Side-chain mutations in a minibinder against a YcaO domain-containing protein

The target was a YcaO domain-containing protein, or possibly one domain of it. Its site combined a hydrophobic helical patch, a loop with accessible backbone groups and a few charged side chains.

Target sequence: MKTTTGAIEATQEAVTELREALARAGITLPSLGLDVVTLAADPPRPLVELGCCTAETARLIAAALLPGEENRT

Starting minibinder, 80 residues: PPRRYRRALERAAGNPEAIDRIFDTAAEKLEHGNEEVLRDLSEIYEEMPPSIRRRLVRTIRRAARRTDSPLVRELARIID

Predicted starting complex, target first:
Amino acid sequence: MKTTTGAIEATQEAVTELREALARAGITLPSLGLDVVTLAADPPRPLVELGCCTAETARLIAAALLPGEENRT
Amino acid sequence: PPRRYRRALERAAGNPEAIDRIFDTAAEKLEHGNEEVLRDLSEIYEEMPPSIRRRLVRTIRRAARRTDSPLVRELARIID
């Protein structure tokens, strides 16, 4: 049995993990998901699409990746 | 854009599991607030072959029963 479905499922799990991590930082990327064009390929090449976001959202993501700014001091 | 869904469905032609995955992915994006998906699918709905349209209807109705997403409900209303 070919596990093409397994690669898609692994990529969907990564989408879920990233969405949950962003949510913990109070960040929403509504365009986050699987890219439908690469999902439709044969064989599928599942990729995560991050999509467009506002400059404010990009700044929030950058801040969430940096140590210390949202920690208590 | 509608061109990406059109291209994806063309690549998936003859593969119902791939078509269903495209539409399941679209439903997930709608559930998380992606308004572009609503616009894109609405724009190409009338040009879909009947068999593909039926798969979209089935997928979106199923999603609408599981979720309170306003975008999923809106697409369900448009394709009804």
């Amino acid at each position: 049995m070919k596990t093409t479905t397994g690669a898609i499922e692994a990529t969907q799990e990564a989408v879920t993990e990233l969405r949950e991590a962003l949510a913990r930082a109070g960040i929403t990327l509504p365009s986050l998901g699987l890219d439908v064009v690469t999902l439709a390929a044969d064989p599928p090449r599942p990729l995560v699409e991050l999509g467009c976001c506002t400059a404010e959202t990009a700044r929030l993501i950058a801040a969430a990746l940096l140590p210390g700014e949202e920690n208590r001091t | 854009p509608p061109r990406r869904y059109r291209r994806a469905l063309e690549r998936a032609a003859g593969n119902p599991e791939a078509i269903d995955r495209i539409f399941d992915t679209a439903a997930e994006k709608l559930e998380h607030g992606n308004e572009e998906v609503l616009r894109d699918l609405s724009e190409i709905y009338e040009e879909m072959p009947p068999s593909i349209r039926r798969r979209l209807v089935r997928t979106i109705r199923r999603a609408a029963r599981r979720t309170d997403s306003p975008l999923v409900r809106e697409l369900a209303r448009i394709i009804d």

All structures and effects on binding were computed, so they are plausible estimates and not measurements.

Two binder helices covered the site. On helix 1, Y5, R7, A8 and R11 gathered around target V36, V37 and A40, while R4 formed a salt bridge with target D35. On helix 2, I22 and T25 also met target V36, and E28 and K29 paired with target R19 and E49, respectively. Each variant was compared with the template, meaning the best design up to that point. All mutations were in the binder.

(1) The predicted effect of I22->L + K29->I was negative. In the template, I22 lay against target V36, while K29 touched target G33, hydrogen-bonded to the L34 backbone and paired with E49. The variant could not be placed reliably on the target. An isoleucine side chain can make neither polar interaction, which may have mattered, although the altered shape at position 22 could also have contributed.

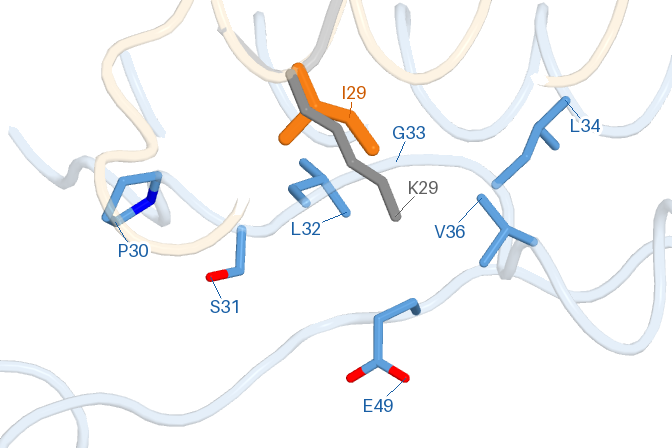
K29->I near target G33, L34 and E49, with the old side chain in gray, the new one in orange and target residues in blue. Throughout, dashed lines are the polar contacts of just the one model drawn; the description keeps to bonds found in a majority of the models.

(2) R11->E + A12->R, on helix 1, had a negative predicted effect. R11 had hydrogen-bonded to the backbone of target V37 and rested on V37 and A40, whereas A12 only grazed target A40. No dependable complex emerged. Either an acid or a bulky new arginine might have suited this nonpolar patch poorly.

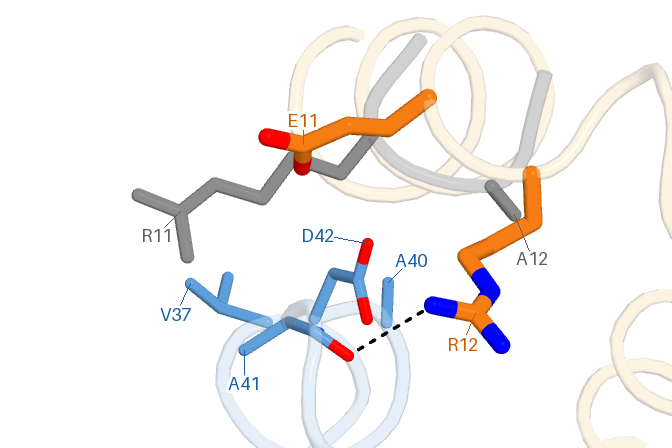
R11->E + A12->R beside target V37, A40, A41 and D42.

(3) For T25->Q + H32->Y, the predicted effect was neutral, and the template was retained. Q25 kept threonine's contacts with target L34 and V36, reached G33 and hydrogen-bonded to the L34 backbone. Y32 leaned on target R19 as histidine had, and binder N34 gained hydrogen bonds to target P30 and S31. The contacts did not explain why these additions brought no advantage.

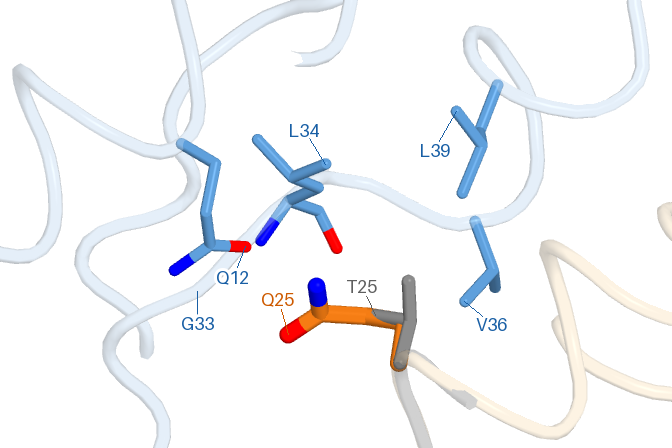
T25->Q with target G33, L34 and V36.

(4) A8->P was neutral in its predicted effect and was not kept. Proline touched target V36 and V37 as alanine had, suggesting room for a compact side chain. Nearby, binder R4 and R7 lost contact with target V37, and the salt bridge to target D35 disappeared, at no evident net cost.

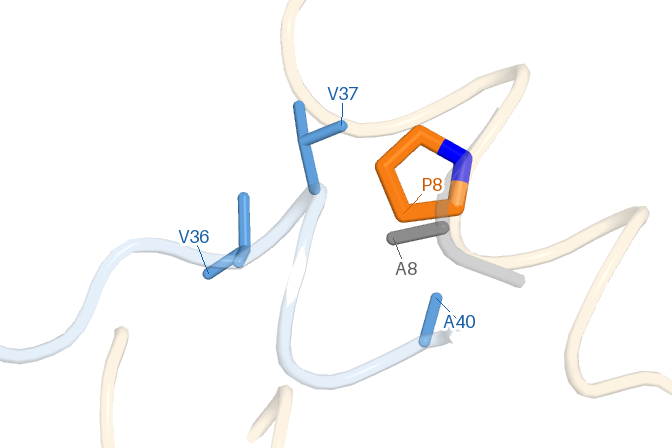
A8->P facing target V36, V37 and A40.

(5) With N34->W, the predicted effect was negative. This binder loop residue had only brushed target P30 and S31, and with tryptophan the binder's placement became uncertain. The large ring was probably hard to accommodate against the target loop.

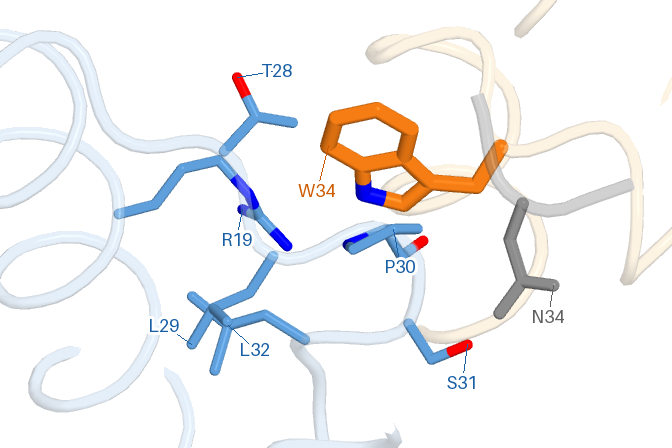
N34->W near target R19 and T28 through L32.

(6) A18->M + K29->N gave a positive predicted effect and became the template. On helix 2, A18 had made no lasting contact, but methionine reached target L39 and A40. N29 gave up lysine's interactions, including the salt bridge, to lie against target S31 and hydrogen-bond to the backbone of P30 and L32. Binder N34 also engaged target P30 and S31, while binder A8 and T25 lost target V37 and L34, respectively. The gain could have come from added hydrophobic coverage, a short amide matched to the loop backbone, or both.

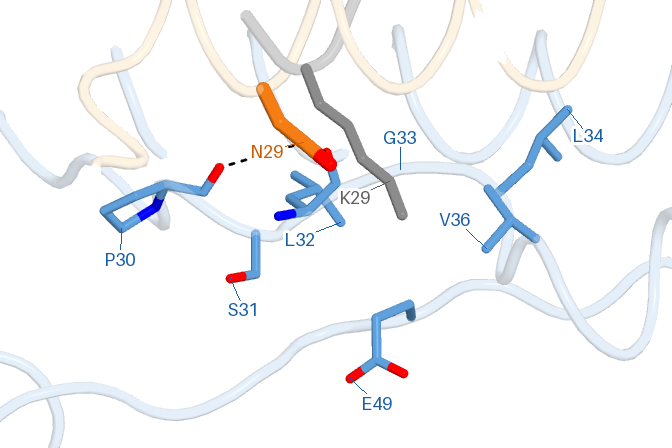
K29->N alongside target P30 through L34, V36 and E49.

(7) The predicted effect of R7->I + A8->W was strongly negative. R7 had rested on target V37 and A8 on target V36, and the variant had no reliable binding arrangement. Crowding at position 8 seemed likely, since even alanine's methyl group reached the target, but the pair did not separate the two mutations.

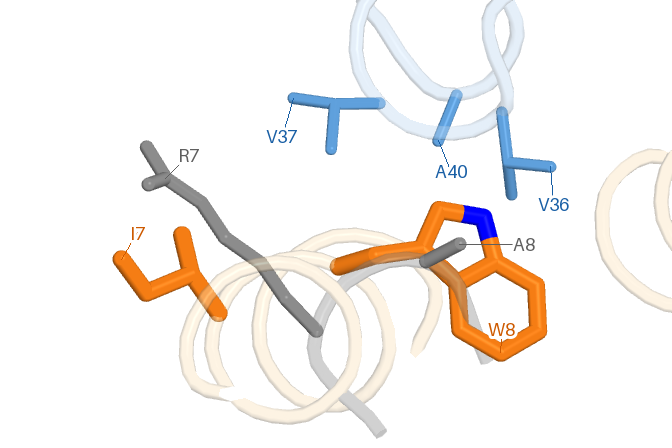
R7->I + A8->W opposite target V36, V37 and A40.

(8) A8->W alone had a strongly negative predicted effect. Replacing the alanine next to target V36 was enough to leave the complex ill-defined, even with R7 intact. Tryptophan was presumably too large for so close an approach, however hydrophobic the facing surface.

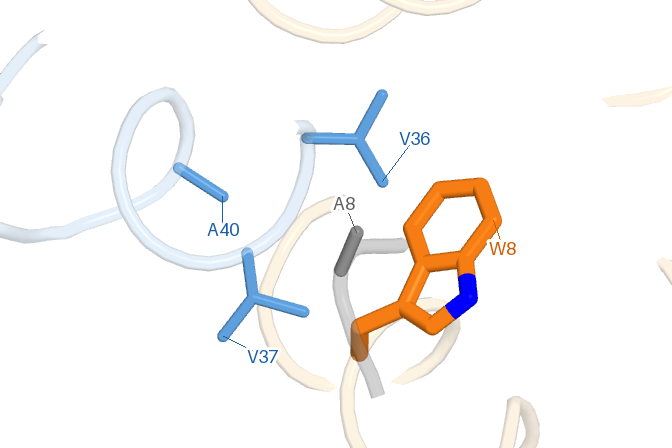
A8->W, superimposed on the template's pose, with target V36, V37 and A40.

(9) For R11->L + M18->F, the predicted effect was strongly negative. R11 had supplied a hydrogen bond to the target V37 backbone and touched A40, while M18 had covered target L39 and A40. No trustworthy placement was found. A rigid ring might have fitted less well than flexible methionine, although this variant alone could not assign the cause.

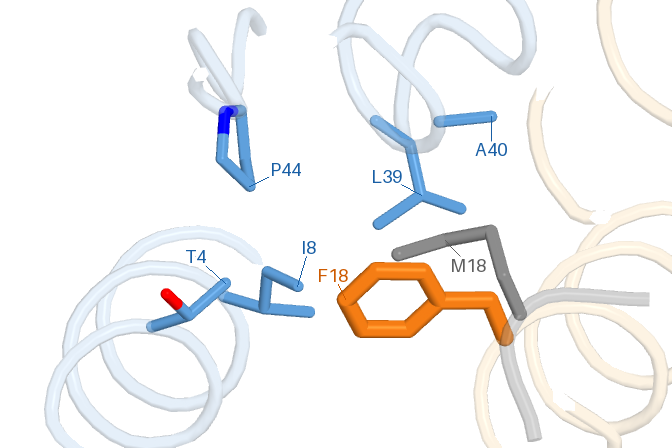
M18->F among target T4, I8, L39, A40 and P44.

(10) T25->Q produced a positive predicted effect and was carried forward. In this template threonine touched only target V36. The longer glutamine added target G33 and L34 and hydrogen-bonded to the L34 backbone, while binder E28 settled against target R19. Its amide apparently had the reach needed for the loop. The same mutation had been part of neutral variant 3, so its value seemed to depend on the surrounding residues.

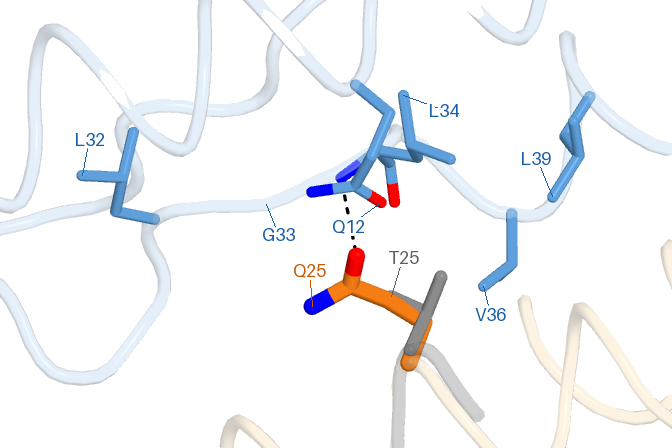
T25->Q next to target L32, G33, L34 and V36.

(11) R11->L + N34->D was positive in its predicted effect, and both mutations entered the template. Leucine stayed against target A40 but gave up the hydrogen bond to the V37 backbone. Aspartate lost asparagine's bond to the target P30 backbone, kept the one to S31 and nestled against both residues. Those two backbone bonds were thus dispensable here, although the source of the gain was unclear. In hindsight, M18->F became the likelier cause of the loss in variant 9.

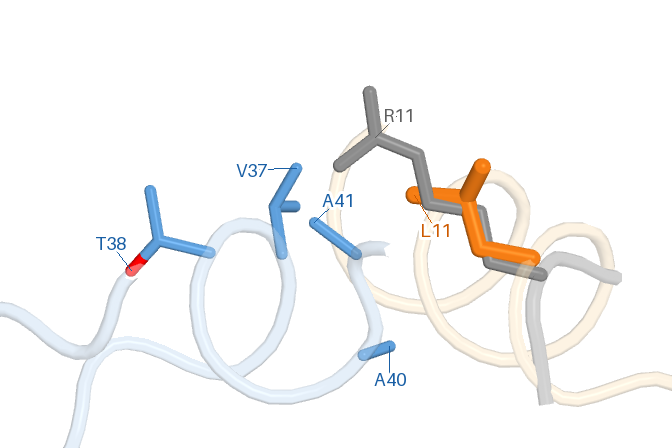
R11->L beside target V37, T38, A40 and A41.

(12) N15->L + I22->A had a strongly negative predicted effect. N15, in a binder loop, had no persistent target contact, whereas I22 sat against target V36. The variant could not be positioned with confidence. Shortening isoleucine plausibly left a gap in the hydrophobic interface, though an effect on the loop could not be excluded.

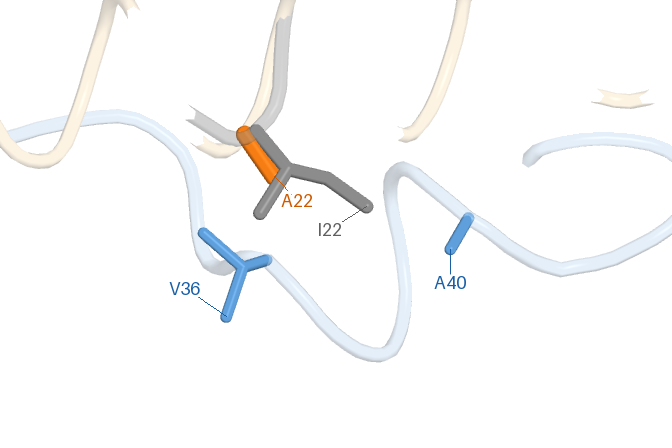
I22->A, overlaid on the template's pose, with target V36 and A40.

(13) With P1->S + H32->Y, the predicted effect was positive, and the pair was kept. Neither residue at position 1 made steady target contact. Tyrosine preserved histidine's contact with target R19 and extended to T28 and P30, although binder E28 no longer packed against that arginine. The larger ring was the likelier contributor, but it was never tested alone and had not reached as far in variant 3.

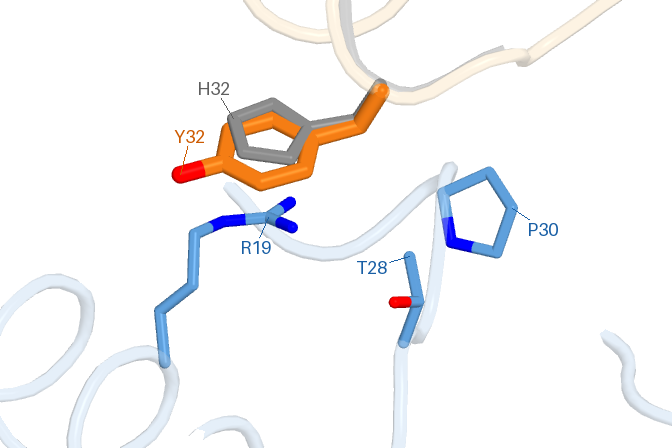
H32->Y with target R19, T28 and P30.

(14) The predicted effect of N29->F + D34->V was strongly negative. N29 had hydrogen-bonded to the backbone of target P30 and L32, and D34 to target S31. Neither replacement side chain could make such bonds, which may explain why no convincing complex was obtained.

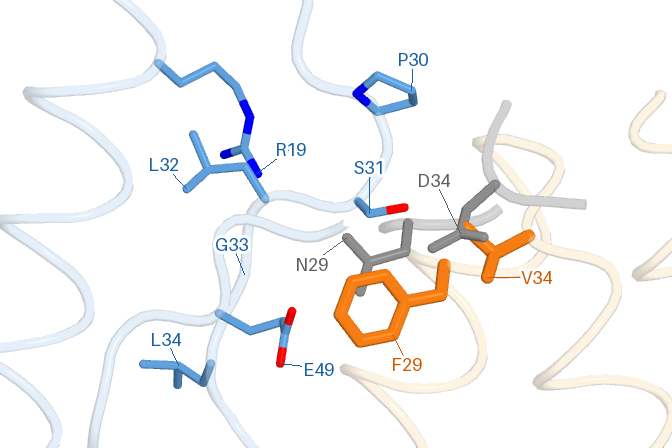
N29->F + D34->V along target P30 through L34.

(15) N29->Y gave a strongly negative predicted effect. Tyrosine spread over target S31, L32 and G33 and hydrogen-bonded to the L34 backbone, but asparagine's bonds to target P30 and L32 were gone. Binder Y32 also lost target T28. Broader packing apparently could not replace the fit of a small amide.

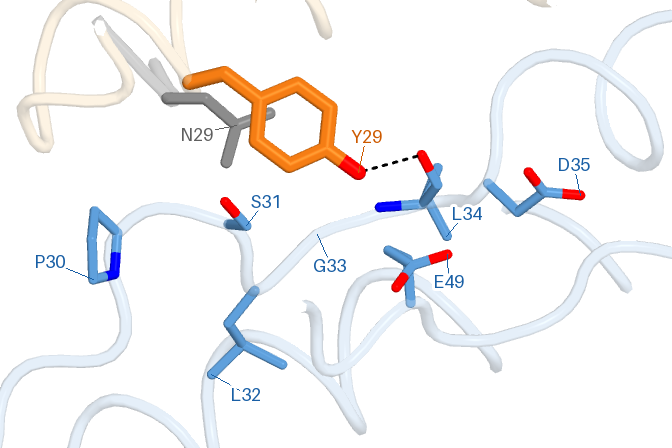
N29->Y near target P30 through D35 and E49.

(16) For R7->W + R21->I, the predicted effect was negative. Tryptophan met target V37 as arginine had. On helix 2, R21 had only skimmed target I8 and L39, and isoleucine made firmer contact with L39. Binder Q25, however, lost target V36. A small shift in packing may have been responsible, but the contacts offered no clear explanation.

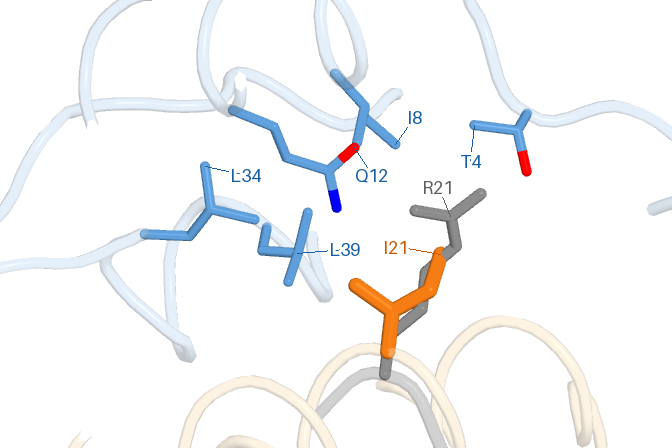
R21->I among target T4, I8, Q12, L34 and L39.

(17) M18->E + D34->E was strongly negative in its predicted effect. M18 had covered target L39 and A40, and D34 had fitted against target P30 and S31, but the variant's binding geometry was unresolved. A charge on the hydrophobic patch was probably costly, and the longer acid at position 34 might also have misaligned the hydrogen bond to target S31.

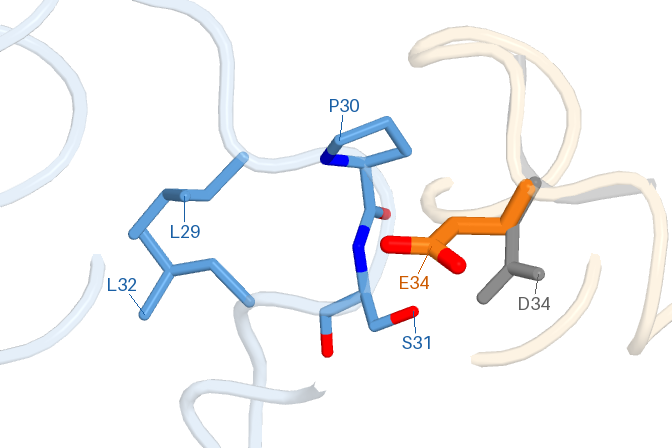
D34->E, placed on the template's pose, with target L29 through L32.

The best design overall was variant 13, which carried P1->S + R11->L + A18->M + T25->Q + K29->N + H32->Y + N34->D. Relative to the start, the predicted effect was strongly positive, and the interface was modelled with confidence.

Final sequence: SPRRYRRALELAAGNPEMIDRIFDQAAENLEYGDEEVLRDLSEIYEEMPPSIRRRLVRTIRRAARRTDSPLVRELARIID

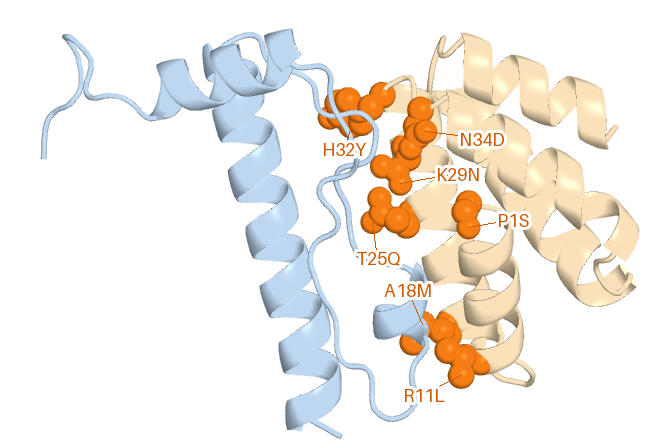
The whole final complex, with the target in pale blue, the binder in pale orange and side chains that differ from the start as orange spheres.

At the target's V36, V37, L39 and A40 patch, the predictions favored nonpolar binder side chains of matched size: a small residue at 8, isoleucine at 22 and methionine at 18, with leucine accepted at 11 and support from Y5 and R7. Along the target loop from P30 to L34, they favored hydrogen-bonding groups of suitable reach, namely binder Q25, N29 and D34. Binder Y32 covered target R19, T28 and P30, while binder R4 and E28 made salt bridges to target D35 and R19. The clearest things to avoid were large aromatic residues at 8, 29 and 34. Paired mutations also argued, less directly, against shrinking position 22, placing a ring or an acid at 18, or making 29 and 34 nonpolar.